Substitutions in a nanobody against a TIGR02301 family protein

The target, a TIGR02301 family protein from Paradevosia shaoguanensis: MSYPARAVDPLYQPQMERLAEIMGSLYFLEPLCKAGGVDWRAQMEGLISADEPDEDRRQRLAGAFNSGYTSFSRLYQTCTPSASEALTRLLVEAEKTARDVHSRYAE

The starting nanobody, numbered sequentially along its chain: QVQLVESGGGLVQAEGSLRLSCLVSGDISLNIIMGWYRQAPGKQREFVARIMLFDITKYADSVRGRFTISKDNSKKTLYLQMGSLQPEDTAVYYCRLFGRESYWGQGTQVTVSS

Here is the predicted structure of the unmutated complex.
Amino acid sequence: MSYPARAVDPLYQPQMERLAEIMGSLYFLEPLCKAGGVDWRAQMEGLISADEPDEDRRQRLAGAFNSGYTSFSRLYQTCTPSASEALTRLLVEAEKTARDVHSRYAE
Amino acid sequence: QVQLVESGGGLVQAEGSLRLSCLVSGDISLNIIMGWYRQAPGKQREFVARIMLFDITKYADSVRGRFTISKDNSKKTLYLQMGSLQPEDTAVYYCRLFGRESYWGQGTQVTVSS
């Protein structure tokens, strides 16, 4: 059974969920690898504030963030070379996804 | 403890330029989404410009090409460079930080005379 999706999602909802997931993963990985200076939870909260999603969309975005965090916390106890490579790739993907979302973003 | 103080508003002739500043004080990083809004008399507050991580910017159609948003993290200041100003740009301009809570400044008046 799929969720009740009676409200129409914006076309960028899948990219927004992916961006939220990436931010969750970075929220775990950056402290693990002693990298960054970005508060990825605050970034996610800012995206939600700017997008003003309905409650269903908000819950899906929050779930994506938590999923991104949890998936990496299960894989890495320390900043291995693999974790560091994932961090780099996720930062590149975060920028690409953010630019795509903003090109479609309703005002 | 976070406070936003806009400055740089005033009277300017049409086709003139102004630079607005928003000084951010308190224990907060400018590595968050920030923006400018404006409210003309009798109208709803409207979006003007936003700057995000990776220096991604977005502008309202009415200001695109004339206004530039930027920031200086070392000075904890958000800017709006306004060029080719027209009477329709007359409004109170507000800066906003998008975070766990939304923070707003008290506004600065911009008046463009013909």

Every structure and binding change here is a computational prediction, not an observation.

Problem. The binder's I56, in CDR2, rests against the target's A98, R99 and H102. Is the I56->S variant predicted to outperform the starting design?

Solution. No, it underperforms badly, and no reliable pose emerges. Small, polar serine probably cannot replace isoleucine's nonpolar cover over this helical surface.

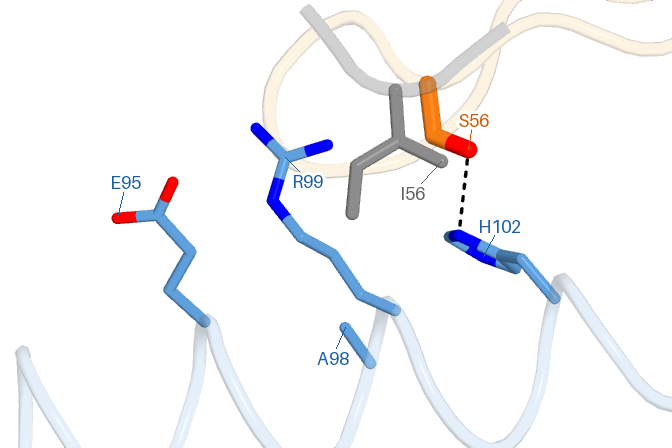
I56->S beside target E95, A98, R99 and H102, with the old side chain gray, the new one orange and target residues blue. These views use one predicted model apiece and draw its polar contacts as dashes; the discussion ignores those that don't recur across predictions.

Problem. F54 in CDR2 touches the target's A94 and E95, while F98 in CDR3 lies over its G46, S49 and A50. Is F54->I/F98->Y a predicted improvement on the starting design?

Solution. No, a large step backward, with no dependable placement. Losing the flat ring at 54 may be responsible, but this pair cannot tell us.

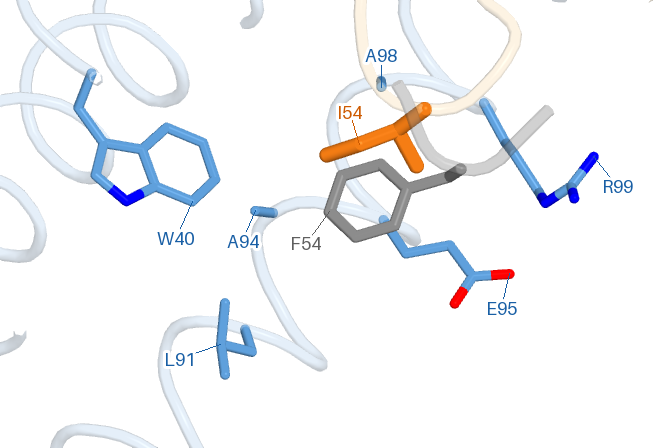
F54->I among target W40, A94, E95 and A98.

Problem. L53 in CDR2 meets the target's W40 and Q43, and F54 its A94 and E95. Is L53->I/F54->H expected to be better, worse or a tie?

Solution. Much worse, and the model cannot settle on a complex. Isoleucine branches nearer the backbone and histidine is more polar, so either could spoil the fit.

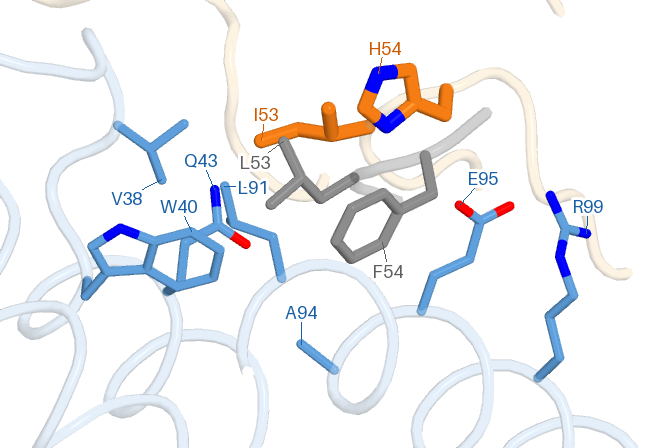
L53->I/F54->H laid onto the earlier pose, near target W40, Q43, A94 and E95.

Problem. I56 covers the target's A98, R99 and H102, and R100 in CDR3 leans on its E45. Is I56->G/R100->K predicted to bind more tightly or more loosely than the starting design?

Solution. More loosely. G56 only grazes target H102, and K100 only grazes E45. Binder I33 and M52 pick up target A50 and Y105, apparently too little compensation. Lost packing at 56 again seems plausible, though the lysine may contribute.

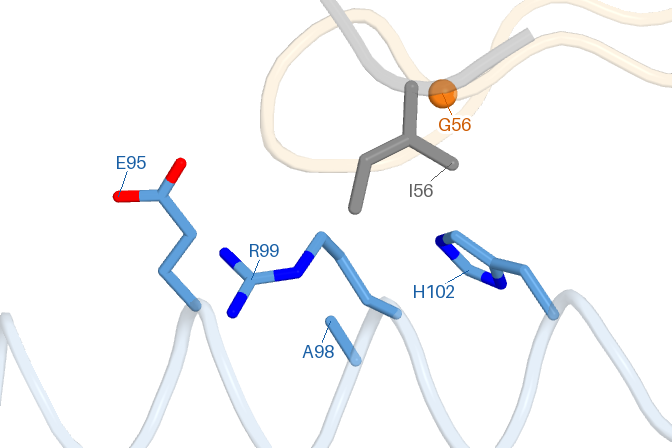
I56->G near target A98, R99 and H102.

Problem. F54 sits against the target's A94 and E95, and F98 against its G46, S49 and A50. Does F54->L/F98->W strengthen the predicted hold?

Solution. No, it weakens sharply, leaving no trustworthy pose. Every replacement of F54 so far has fared badly, hinting that its ring matters, but each has come with another substitution.

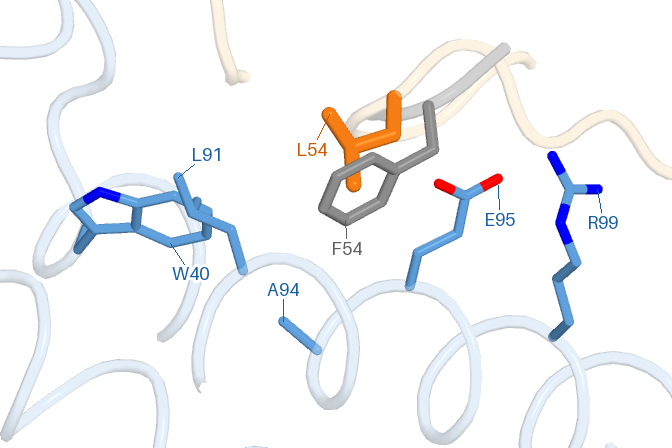
F54->L laid onto the earlier pose, beside target W40, A94 and E95.

Problem. G99 in CDR3 brushes the target's E45, G46 and S49. Does G99->T outperform the starting design in predicted binding?

Solution. No, they perform alike, and glycine stays. Threonine only skims target S49, so the added side chain seems to find little to grip.

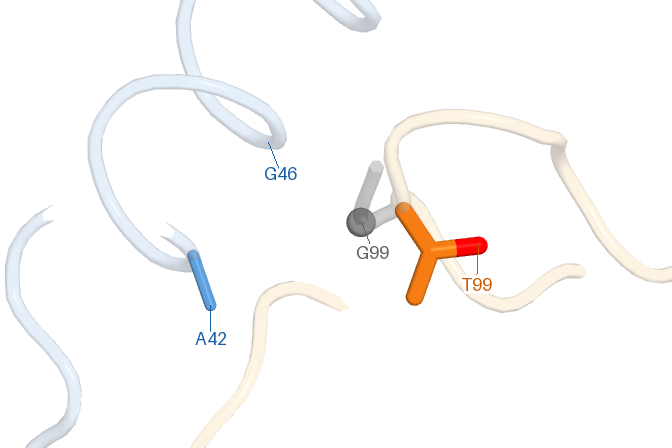
G99->T near target A42 and G46.

Problem. I32 in CDR1 hardly reaches the target's A42 and Q43, while L53 contacts its W40 and Q43. Is I32->M/L53->F a predicted improvement?

Solution. Yes, an improvement, and both substitutions carry forward. M32 settles against target A42, and F53 adds M23 and A98 to leucine's contacts. Binder F54 also gains target W40, and K58 gains H102. The ring probably fills a largely nonpolar hollow between helices, although methionine may share the credit.

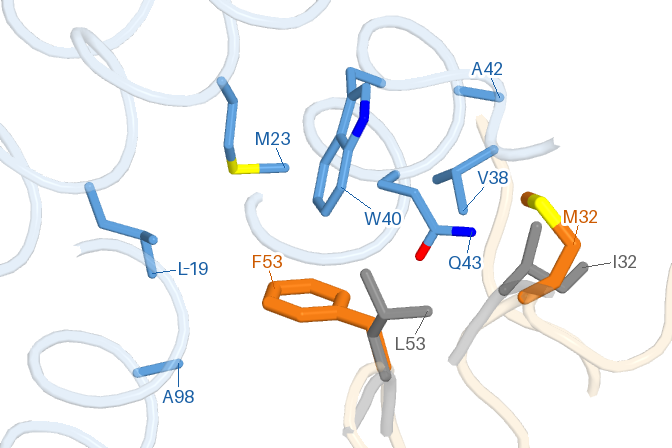
I32->M/L53->F among target M23, W40, A42, Q43 and A98.

Problem. I33 in CDR1 rests on the target's G46 and L47, and F53 nestles among its M23, W40, Q43 and A98. Against the best design so far, is I33->Q/F53->Y expected to be better, worse or a tie?

Solution. Far worse. Q33 makes only glancing contacts, and Y53 keeps just a faint touch on target Q43. Both put polar groups into greasy surroundings, where shedding water is probably costly.

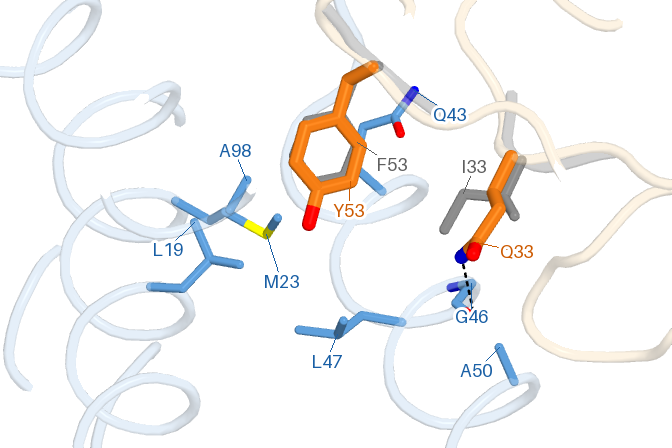
I33->Q/F53->Y near target M23, Q43, G46 and L47.

Problem. N31 in CDR1 hydrogen-bonds through its backbone to the target's Q43, and F98 covers its G46, S49 and A50. Is N31->D/F98->Y predicted to be tighter or looser than the best design so far?

Solution. Tighter, and both are kept. These residues keep the same partners, so the contacts do not explain the gain. Tyrosine is evidently acceptable at 98 here, which casts more suspicion on F54->I in the earlier pairing.

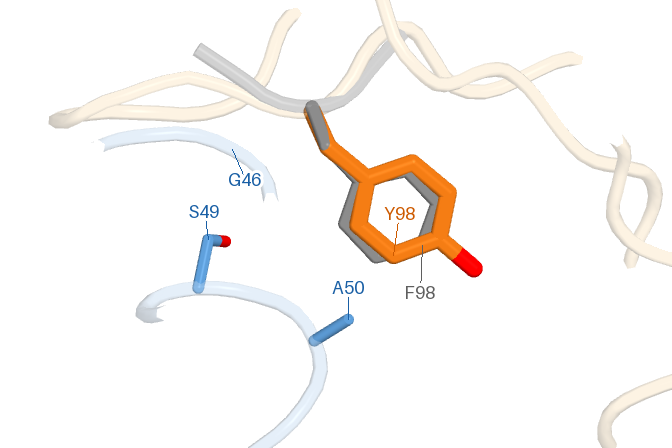
F98->Y over target G46, S49 and A50.

Problem. R50 in CDR2 touches the target's A50, and F53 its M23, W40, Q43 and A98. Does R50->M/F53->W strengthen the modelled binding?

Solution. No, it becomes much weaker. M50 scarcely meets target A50. W53 reaches L19 and L47 and hydrogen-bonds to Q43, but gives up W40 and A98. Binder M52 loses target H102, and F54 loses W40. The larger ring may displace its neighbours, though removing arginine could also hurt.

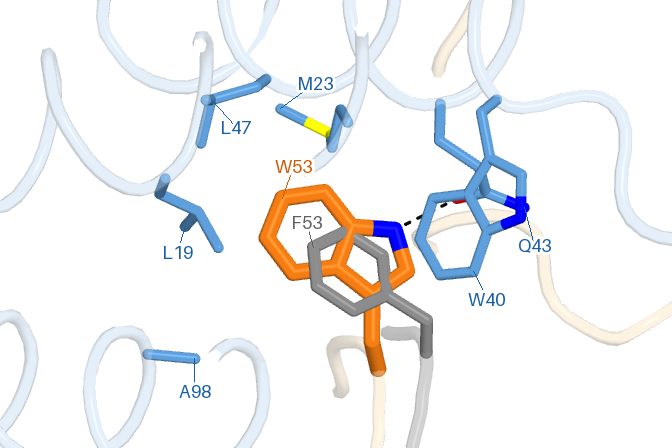
F53->W among target L19, M23, W40, Q43 and L47.

Problem. In CDR2, M52 presses on the target's H102, which T57 only brushes. Is M52->V/T57->N predicted to outperform the best design so far?

Solution. No, it underperforms. V52 still meets target H102, while N57 has no lasting contact. So small a change in contacts leaves the cause unclear.

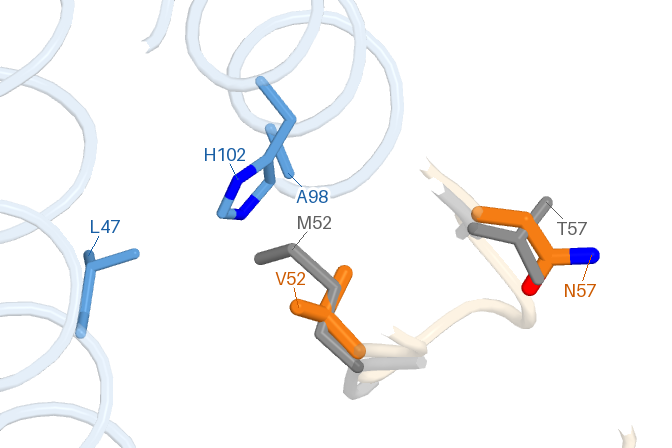
M52->V/T57->N near target L47, A98 and H102.

Problem. M32 lies against the target's A42, and I33 against its G46 and L47. Is M32->G/I33->P a predicted improvement?

Solution. No, a step backward. G32 hardly touches the target, although P33 adds Q43, and binder S29 and D31 form hydrogen bonds with target D39. Meanwhile F54 loses target A94 and a backbone hydrogen bond to R99, and Y98 loses its packing on S49. Flexible glycine beside rigid proline may reshape CDR1 unfavorably.

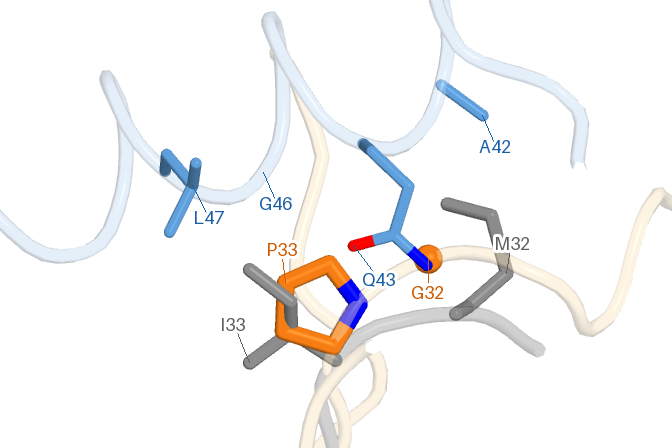
M32->G/I33->P beside target A42, Q43, G46 and L47.

Problem. I56 contacts the target's A98, R99 and H102, and T57 skims that histidine. Is I56->P/T57->I expected to be better, worse or a tie?

Solution. Much worse, with no credible pose. Proline may distort CDR2 while removing isoleucine's packing, though the effect of I57 cannot be separated.

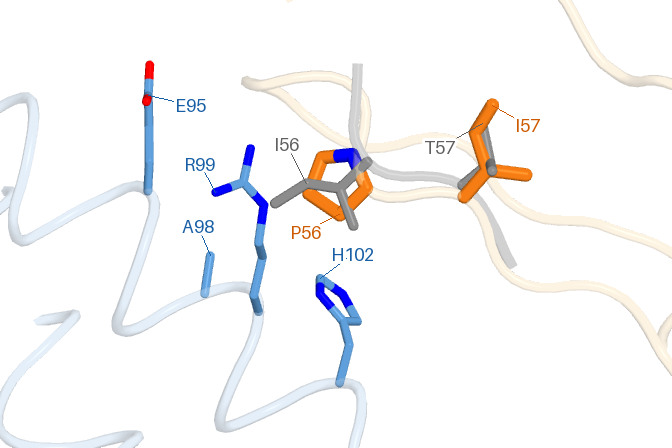
I56->P/T57->I near target A98, R99 and H102.

Problem. K58 in CDR2 lightly touches the target's H102 and Y105. Is K58->L predicted to be tighter or looser than the best design so far?

Solution. Neither; predicted affinity is about level, and lysine stays. L58 lies against target H102 and A106, while binder F53 loses target A98. These changes may cancel, and the charge at 58 appears dispensable.

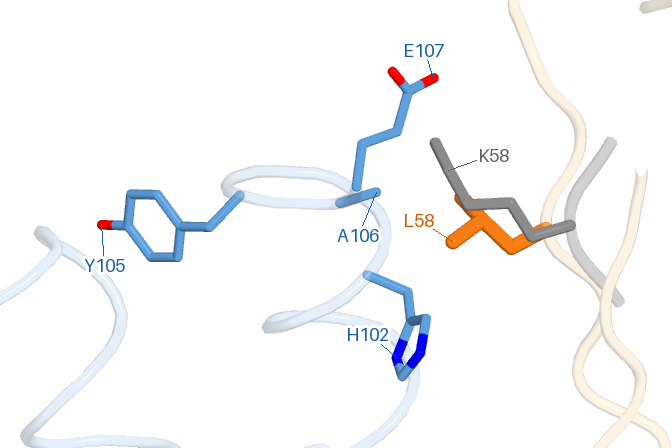
K58->L beside target H102, Y105, A106 and E107.

Problem. F53 fits among the target's M23, W40, Q43 and A98, and Y98 lies across its G46, S49 and A50. Does F53->D/Y98->N strengthen the predicted grip?

Solution. No, it weakens greatly, and no convincing complex forms. Two broad rings give way to short polar groups, and burying aspartate's charge at 53 is probably especially costly.

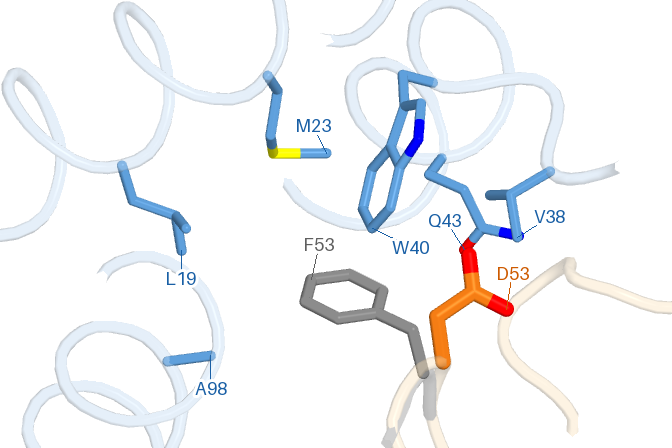
F53->D laid onto the earlier pose, among target M23, W40, Q43 and A98.

Problem. The backbone of D31 hydrogen-bonds to the target's Q43, and R96 in CDR3 hydrogen-bonds to its S49. Is D31->Y/R96->Y predicted to outperform the best design so far?

Solution. No, it falls far short, and its placement is uncertain. Either bulky ring might crowd the interface, and losing arginine's hydrogen bond may add to the damage.

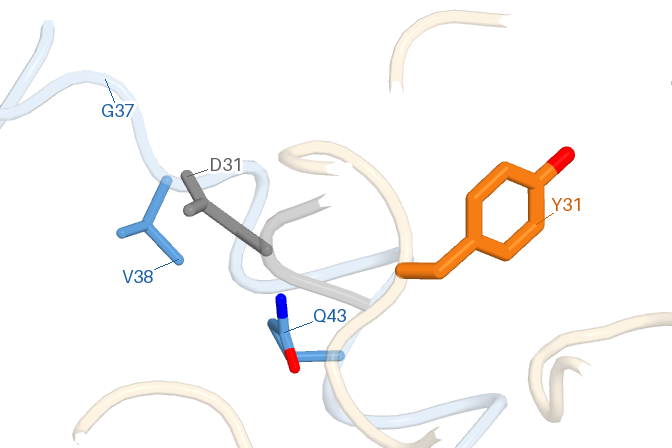
D31->Y laid onto the earlier pose, near target G37, V38 and Q43.

Problem. I33 sits on the target's G46 and L47. Is I33->V a predicted improvement on the best design so far?

Solution. Yes, an improvement, and valine carries forward. V33 keeps both contacts and adds target Q43. Binder D31 now touches target D39 and hydrogen-bonds to its backbone, and R50 hydrogen-bonds to H102. However, M32 loses target A42, and F54 loses A94 and its bond to R99. A slightly smaller nonpolar side chain may let CDR1 sit closer. The proline variant made similar gains yet fared worse, so those contacts alone are not enough.

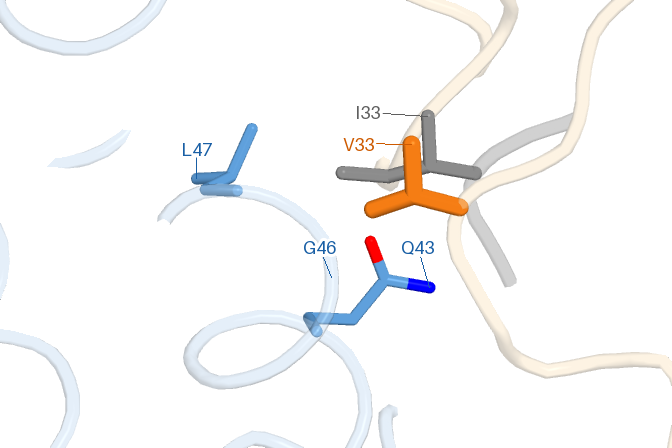
I33->V against target Q43, G46 and L47.

Problem. R50 touches the target's A50, hydrogen-bonds to its H102 and forms a salt bridge with its E107. F54 contacts target W40 and E95. Is R50->K/F54->W expected to be better, worse or a tie?

Solution. Far worse. K50 retains only a faint touch on target A50. W54 adds A94, A98 and a backbone hydrogen bond to R99, and binder M32 and I56 gain packing, but D31 loses target V38 and D39. Lysine probably cannot reproduce arginine's polar network, and the larger ring may shift the binder.

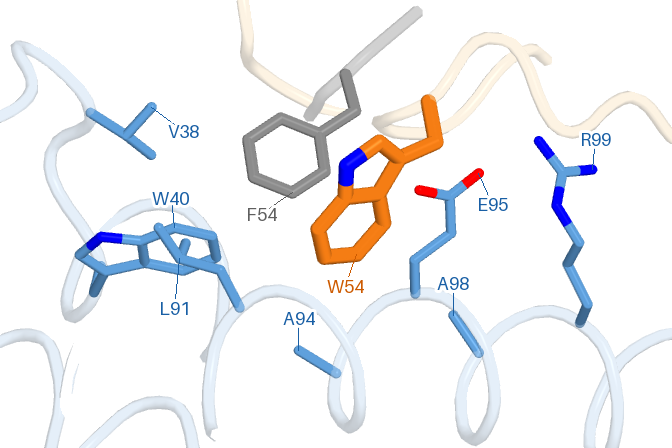
F54->W among target W40, A94, E95, A98 and R99.

The best design overall carries N31->D/I32->M/I33->V/L53->F/F98->Y. It has a confidently modelled interface and is predicted to bind far better than the start.

Its sequence: QVQLVESGGGLVQAEGSLRLSCLVSGDISLDMVMGWYRQAPGKQREFVARIMFFDITKYADSVRGRFTISKDNSKKTLYLQMGSLQPEDTAVYYCRLYGRESYWGQGTQVTVSS

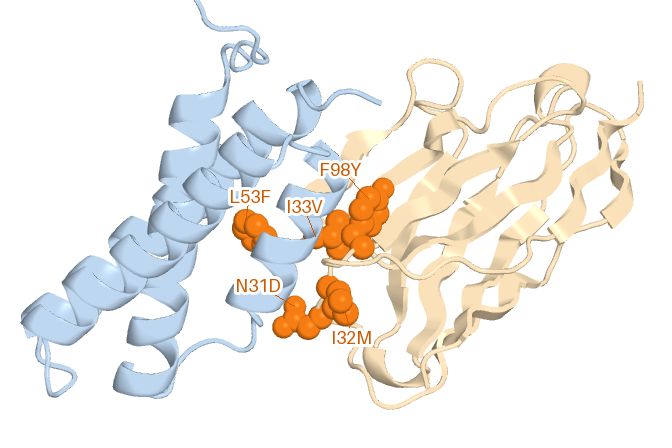
The final complex, with the target pale blue, the binder pale orange and side chains that differ from the start as orange spheres.

What does this target want? The predictions favor closely fitted nonpolar side chains on its helices. That means phenylalanine at binder position 53, among target M23, W40, Q43, A94 and A98, and another at 54, against W40 and E95. They favor isoleucine at 56 beside target R99, valine at 33 over G46 and L47, and tyrosine at 98 across G46, S49 and A50.

Around that core, the favored design has binder D31 bonding to target D39 and Q43, R50 to H102 and E107, R96 to S49, and R100 to E45. Binder positions 58 and 99 each tolerate the one alternative tried.

The predictions discourage polar groups at 33 and 53, tryptophan at 53 or 54, proline at 33 or 56, shrinking I56, and replacing F54 or R50. Most of these warnings come from paired substitutions and remain tentative. Only the loss from I56->S and the gain from I33->V can be pinned on a single change.